# Shaping a nanobody against a Methylobacterium CdiI immunity protein

A leucine on a short helical stretch marks this site on the target, a CdiI immunity protein domain-containing protein from Methylobacterium. The starting nanobody meets it with both CDR1 and CDR3.

Target sequence: MQQPPEFKKFSLQFYSGILDDVETEEELIDTVLSPFQDEQQRSRLRSYLNTIIQDDIDDKELQSIWWSSSADTVFRDSFGLRQLLKMARDRL

Starting nanobody: EVQLVESGGGLVQPGRSLTLSCAASGFNFSKHDMGWYRQAPGKQRELVAAIDDGGPDYADSVKGRFTISRDNAKNSIYLQMNSLRPEDTALYYCAAGHKNITLLYWGQGTQVTVSS

Predicted structure:
Amino acid sequence: MQQPPEFKKFSLQFYSGILDDVETEEELIDTVLSPFQDEQQRSRLRSYLNTIIQDDIDDKELQSIWWSSSADTVFRDSFGLRQLLKMARDRL
Amino acid sequence: EVQLVESGGGLVQPGRSLTLSCAASGFNFSKHDMGWYRQAPGKQRELVAAIDDGGPDYADSVKGRFTISRDNAKNSIYLQMNSLRPEDTALYYCAAGHKNITLLYWGQGTQVTVSS
Repeated sequence: MQQPPEFKKFSLQFYSGILDDVETEEELIDTVLSPFQDEQQRSRLRSYLNTIIQDDIDDKELQSIWWSSSADTVFRDSFGLRQLLKMARDRL
Repeated sequence: EVQLVESGGGLVQPGRSLTLSCAASGFNFSKHDMGWYRQAPGKQRELVAAIDDGGPDYADSVKGRFTISRDNAKNSIYLQMNSLRPEDTALYYCAAGHKNITLLYWGQGTQVTVSS
């Protein structure tokens, strides 16, 4: 599955050291979404996130998508990754 | 930049022991929960041991054989692995996390191979 530029931009926000800058999942989501102020960018990211978190995308495939992104951080497990992506989608 | 540098892996015979070390830098070490994860070929990464302000916790498969410890003065954690078994063969990762957030930092890993 091709990763759009908005997802690359999103994954770049998960920078090394981010856990010193946030205290909660809510603060994390606000931080990583802060560069997305243009409605077209927001809509394209929302659509892509919605696509990859569907039930027919299994945990191995979702982890592979994250592993191939530009993020500097990982998730403890696939559940945490899926839940964070759902929260991000819902905030866009 | 956050760095987690694992060392101490190797090839050992079943029943032997290894000690893994992890040196951490680039983040507030005392603020983070620390742990060891492992990933065997073809398997998902799994938690082996974690240590937070409430003390250590272990996966059932390693209880009684592995001991995690933490040295805040050296920004390091350790994993003492005793009575090693072939099923302990994996790439072992040092990890740092925050109990309220699912994200982790993790290192490059150190290979542990238990084989005759």

All structures and binding effects here are computed predictions, not experimental findings. Numbering runs sequentially along each chain and follows no antibody scheme.

## CDR3 along the target's T73 to R76 loop

The first variant is G97E/T102S/L103T, all in CDR3. G97 only grazes target L19. T102 makes backbone hydrogen bonds to target E25 and R76 and rests against F75 and G80, while L103 sits among target F14, L19, L28, T73 and F75. What these changes produce is much tighter predicted binding, and this becomes the working design.

E97 forms a salt bridge with target R76, S102 adds a side-chain hydrogen bond to target E25, and T103 hydrogen-bonds to target T73 and the V74 backbone. These polar pairings seem to outweigh the lost hydrophobic packing, though no single change can take the credit.

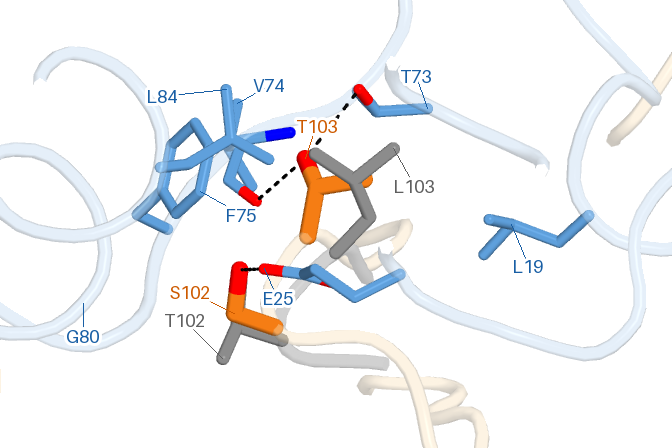
Binder changes L103T and T102S, with old side chains gray, new ones orange, and target residues including E25, T73, V74 and F75 blue. In every panel, a dashed line is a polar contact in that particular model; the text follows the consensus of the predictions, so the two can differ.

Next is F27Y/L104W. In CDR1, F27 just brushes target D20, while L104 in CDR3 pairs backbones with target V74 and lies against V74 and R76. For this variant, the predicted strength of binding shrinks sharply. W104 keeps the backbone bond but loses the V74 packing, and binder W106 leaves target W67. The indole may be too bulky here.

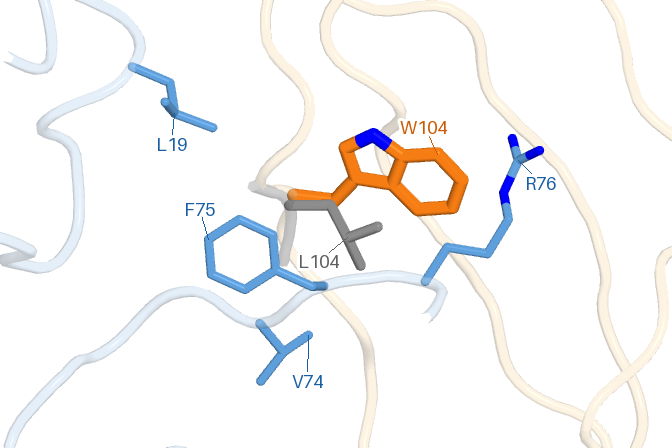
Binder L104W beside target V74, F75 and R76.

H98R/T103M changes a CDR3 histidine touching target L19 and E23, plus the threonine bonded to target T73 and V74. Against the working design, it likely loses on binding by a wide margin. R98 gains a salt bridge to target E23 and bonds to the L19 and V22 backbones. M103 reaches the target's hydrophobic pocket around F14, L28 and L84 but gives up threonine's hydrogen bonds, which may be the greater cost.

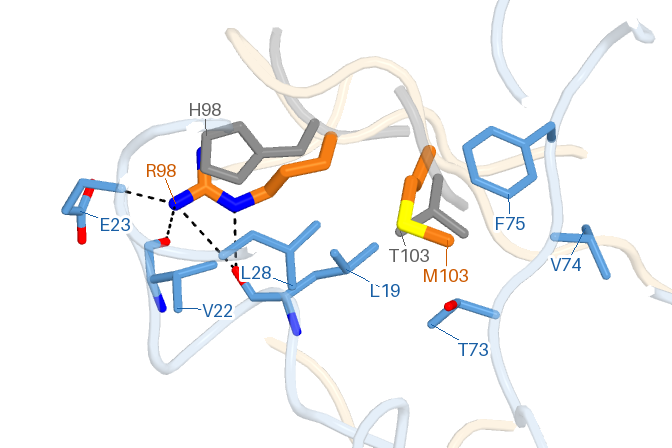
Binder T103M and H98R with target L19, E23, T73 and V74.

## CDR1 and the middle of CDR3

In G26S/N28Y/L104V, the original G26 skims target D20, N28 bonds to D20 through its backbone, and L104 lies along target V74 and R76. The expected effect on affinity is strongly detrimental. No reliable bound arrangement emerges, so contacts cannot explain the result.

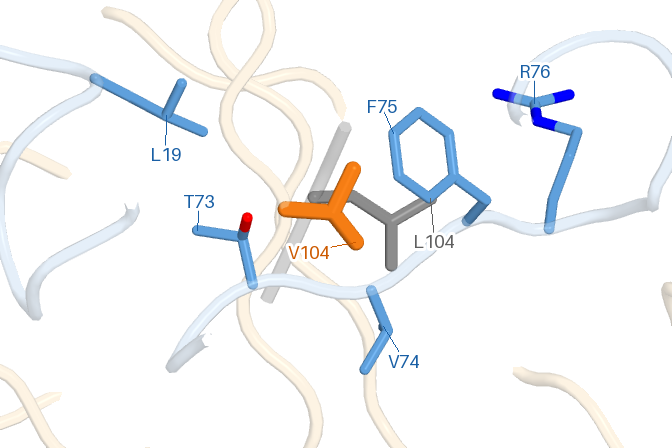
Binder L104V, laid onto the earlier design's pose, near target V74 and R76.

S102P/T103Q replaces the serine bonded to target E25 and the threonine bonded to target T73 and V74. Versus the working design, this variant is predicted to be much the weaker binder. Proline, with neither an amide hydrogen nor a hydroxyl, merely touches E25. Q103 still bonds to T73 but misses the V74 backbone. Either loss could matter.

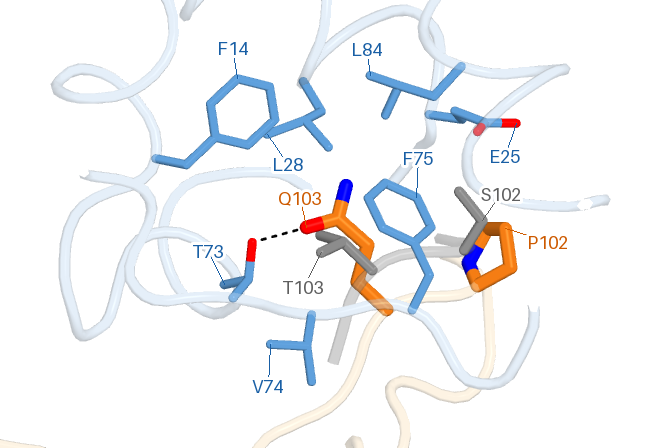
Binder T103Q and S102P with target E25, T73, V74 and F75.

G55D/T103M pairs a CDR2 glycine that has no lasting target contact with the same threonine. The variant is predicted to leave the nanobody far less able to bind. D55 finds no steady partner either. M103 exchanges the bonds to target T73 and V74 for hydrophobic contact, and binder S102 loses its bonds to target E25. That points toward methionine, although an indirect effect of D55 remains possible.

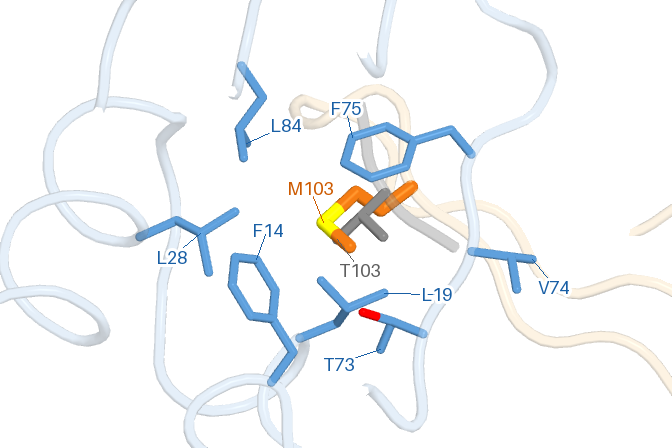
Binder T103M among target F14, L19, T73 and F75.

K31G/T103V alters the CDR1 lysine that forms a salt bridge with target E23, and the threonine facing target T73 and V74. What it produces in the model is much weaker binding. G31 has no stable contact, and V103 packs against target L19, T73 and F75 without hydrogen bonding. Valine is about threonine's size, which suggests the hydroxyl matters, but the missing salt bridge confounds the comparison.

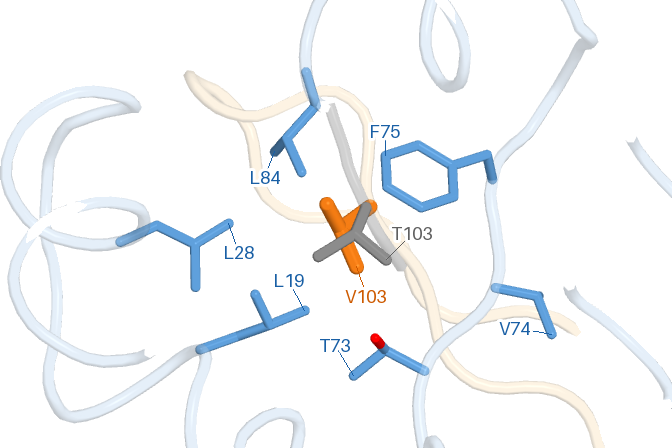
Binder T103V near target L19, T73, V74 and F75.

S30T/S102P/T103Q changes S30, a CDR1 residue with no steady partner, along with the pair bonded to target E25, T73 and V74. For this variant, computed binding strength falls steeply. Its placement is uncertain, though the outcome agrees with the earlier S102P/T103Q result.

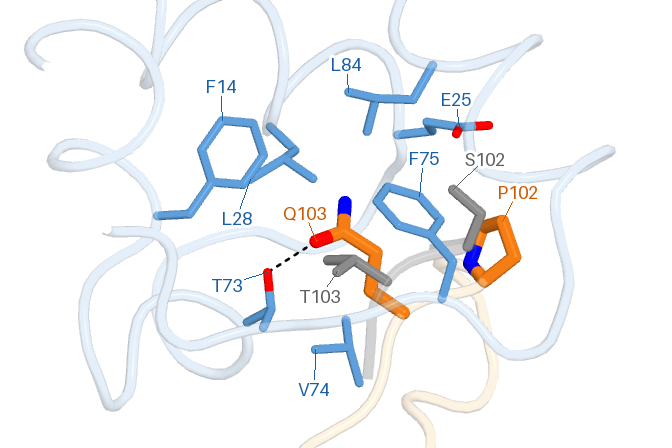
Binder T103Q and S102P beside target E25, T73 and F75.

F27K/N28K/K31N stays within CDR1, where F27 grazes target D20, N28 bonds to it, and K31 pairs with target E23. Against the working design, it is expected to lose heavily on binding. There is no dependable complex to inspect, but removing the E23 salt bridge is a plausible contributor.

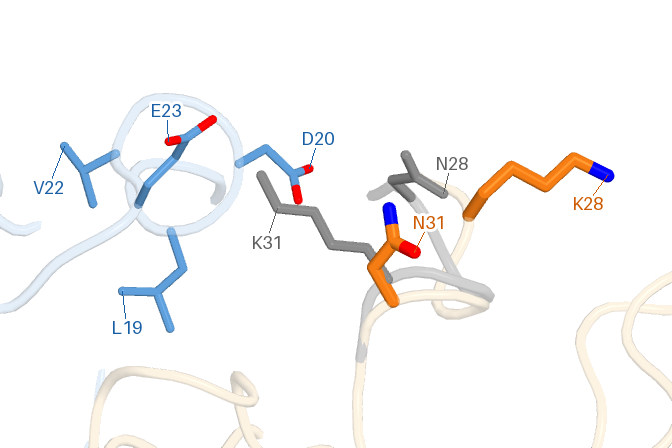
Binder K31N and N28K near target D20 and E23.

## Around target V74 and E23

F27L/L104M changes the phenylalanine at the edge of target D20 and the leucine against target V74 and R76. The predicted effect on affinity is beneficial, and both changes enter the working design. L27 still hardly meets D20, and M104 keeps leucine's backbone bond and packing partners. Flexible methionine may fit more comfortably, but the contacts do not explain the gain.

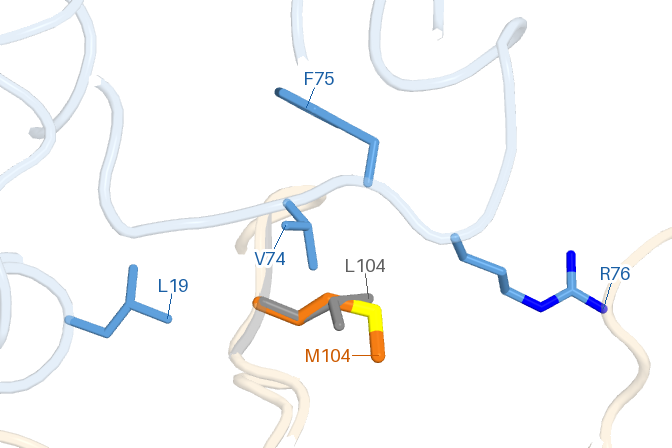
Binder L104M alongside target V74, F75 and R76.

In G55T/H98R, the original G55 has no steady contact and H98 rests on target E23. Versus the working design, this variant is predicted to be the stronger binder, and both changes are carried forward. T55 remains unengaged. R98 forms a salt bridge with target E23, packs against L19 and bonds to the L19 and V22 backbones, while binder N100 loses a backbone bond to target E25.

Arginine's reach and positive charge suit this acidic stretch and probably account for the gain. It made the same contacts in H98R/T103M, which suggests methionine was the liability there.

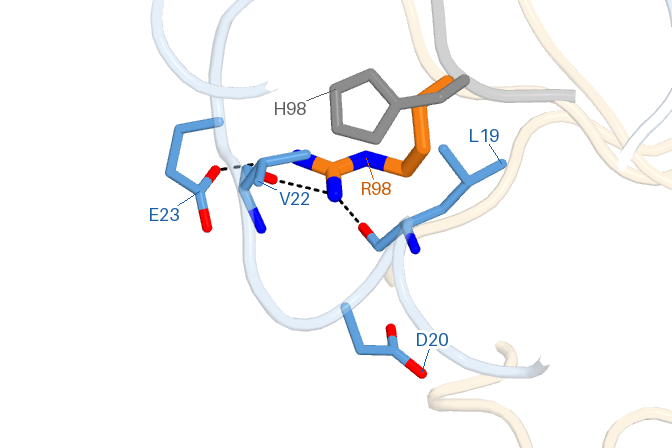
Binder H98R with target L19, D20, V22 and E23.

H32E/R98F/T103S changes that arginine, the threonine bonded to target T73 and V74, and a CDR1 histidine lightly touching target L19 and D20. The variant is expected to leave the nanobody far less able to bind. No clear docking position emerges. Removing a positive charge and adding a negative one near target D20 and E23 may be responsible, so serine cannot be judged separately.

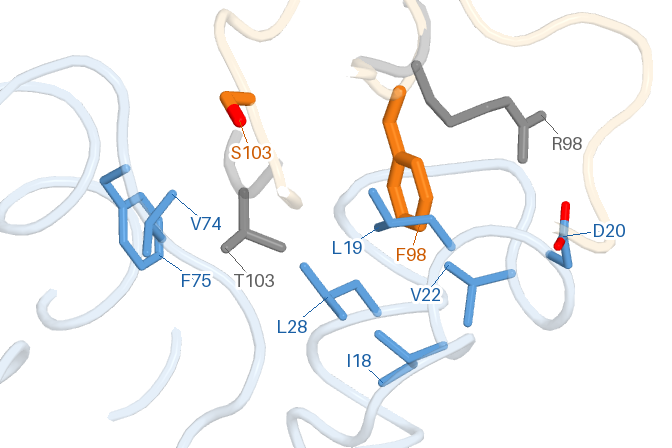
Binder T103S and R98F, laid onto the earlier design's pose, near target L19, V22, V74 and F75.

L27H/N28H/M104D replaces L27, which skims target D20, N28, which bonds to it, and M104, which covers target V74 and R76. What it produces is much weaker modelled binding, with no trustworthy pose. Aspartate may be too short and polar to replace methionine's packing, even with R76 nearby.

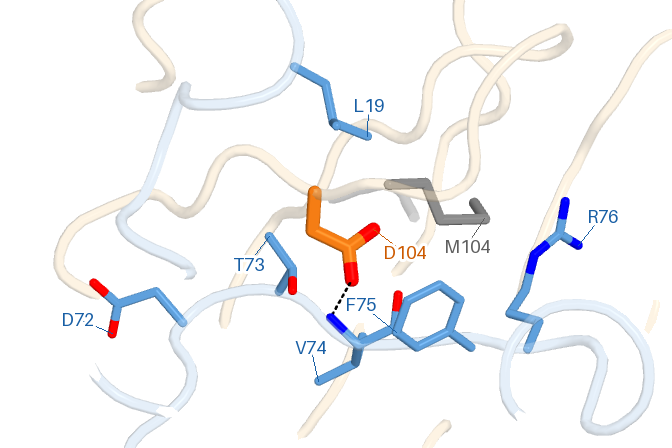
Binder M104D near target D72, V74 and R76.

## The pocket beside target T73 and F75

N28T/T103Q changes the asparagine whose backbone bonds to target D20 and the threonine bonded to target T73 and V74. For this variant, predicted binding strength drops greatly. T28 keeps the backbone bond and adds a side-chain bond to D20. Q103 packs widely in the pocket and bonds to T73, but again misses the V74 backbone, the likelier source of the loss.

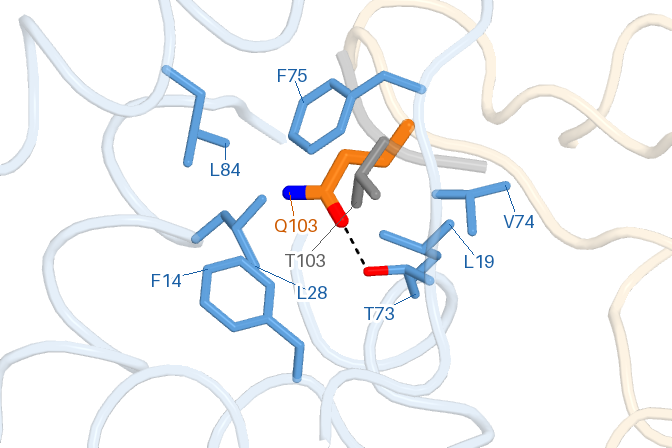
Binder T103Q among target F14, L28, T73, V74 and L84.

N28T/S102P/T103M alters those same positions plus the serine bonded to target E25. Against the working design, it likely loses on binding by a large margin. T28 again gains its bond to target D20, but P102 and M103 offer only packing. The CDR1 addition apparently cannot offset the hydrogen bonds lost in CDR3.

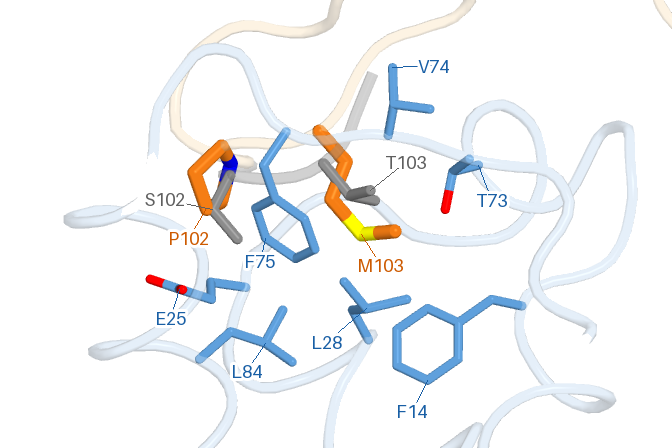
Binder T103M and S102P with target F14, E25, T73 and F75.

T103Q/M104L changes the threonine bonded to target T73 and V74 and the methionine lying on target V74 and R76. The computed effect on affinity is strongly detrimental. Q103 makes neither of threonine's bonds, L104 preserves the backbone pairing, and binder Y37 stops packing against R76. Leucine served in earlier working designs, so glutamine is the main suspect.

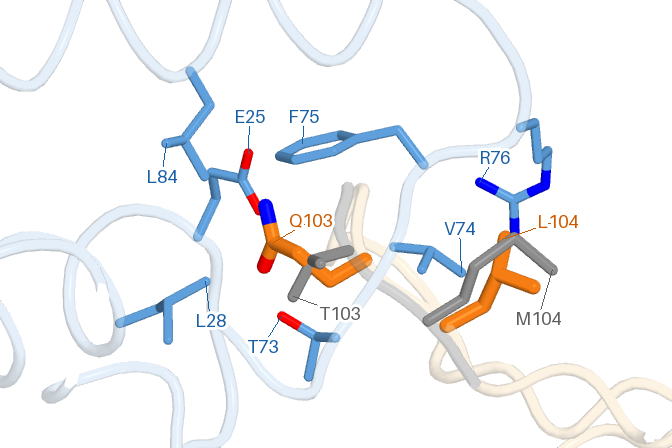
Binder T103Q and M104L beside target T73, V74, F75 and R76.

## The whole interface

The best design overall carries F27L/G55T/G97E/H98R/T102S/L103T/L104M. It is predicted to bind far better than the start, and its interface is modelled with confidence.

Final nanobody: EVQLVESGGGLVQPGRSLTLSCAASGLNFSKHDMGWYRQAPGKQRELVAAIDDGTPDYADSVKGRFTISRDNAKNSIYLQMNSLRPEDTALYYCAAERKNISTMYWGQGTQVTVSS

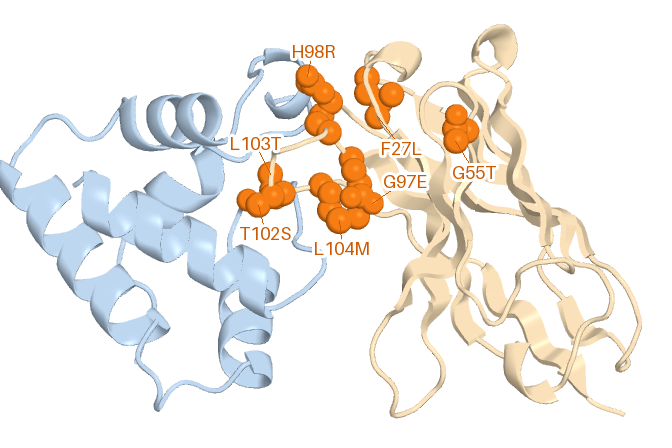
The final complex, with the target pale blue, the binder pale orange and side chains that differ from the start as orange spheres.

The predictions favor a CDR3 that matches the target's charges and hydrogen-bonds to its backbone. That means glutamate at binder position 97 facing target R76, arginine at 98 facing target E23, serine at 102 for target E25, and threonine at 103 for target T73 and the V74 backbone. At 104, they favor a flexible hydrophobic side chain such as methionine. Binder N28, K31, I101 and Y105 stay unchanged and hold the target's G17 to T24 stretch.

They disfavor replacing binder T103 with longer or purely hydrophobic side chains, however inviting the pocket looks. Proline at 102, tryptophan, valine or aspartate at 104, and loss of positive charge at 31 or 98 also appear only in variants predicted to bind much worse. Because every change came with others, these preferences are inferences, best supported at position 103.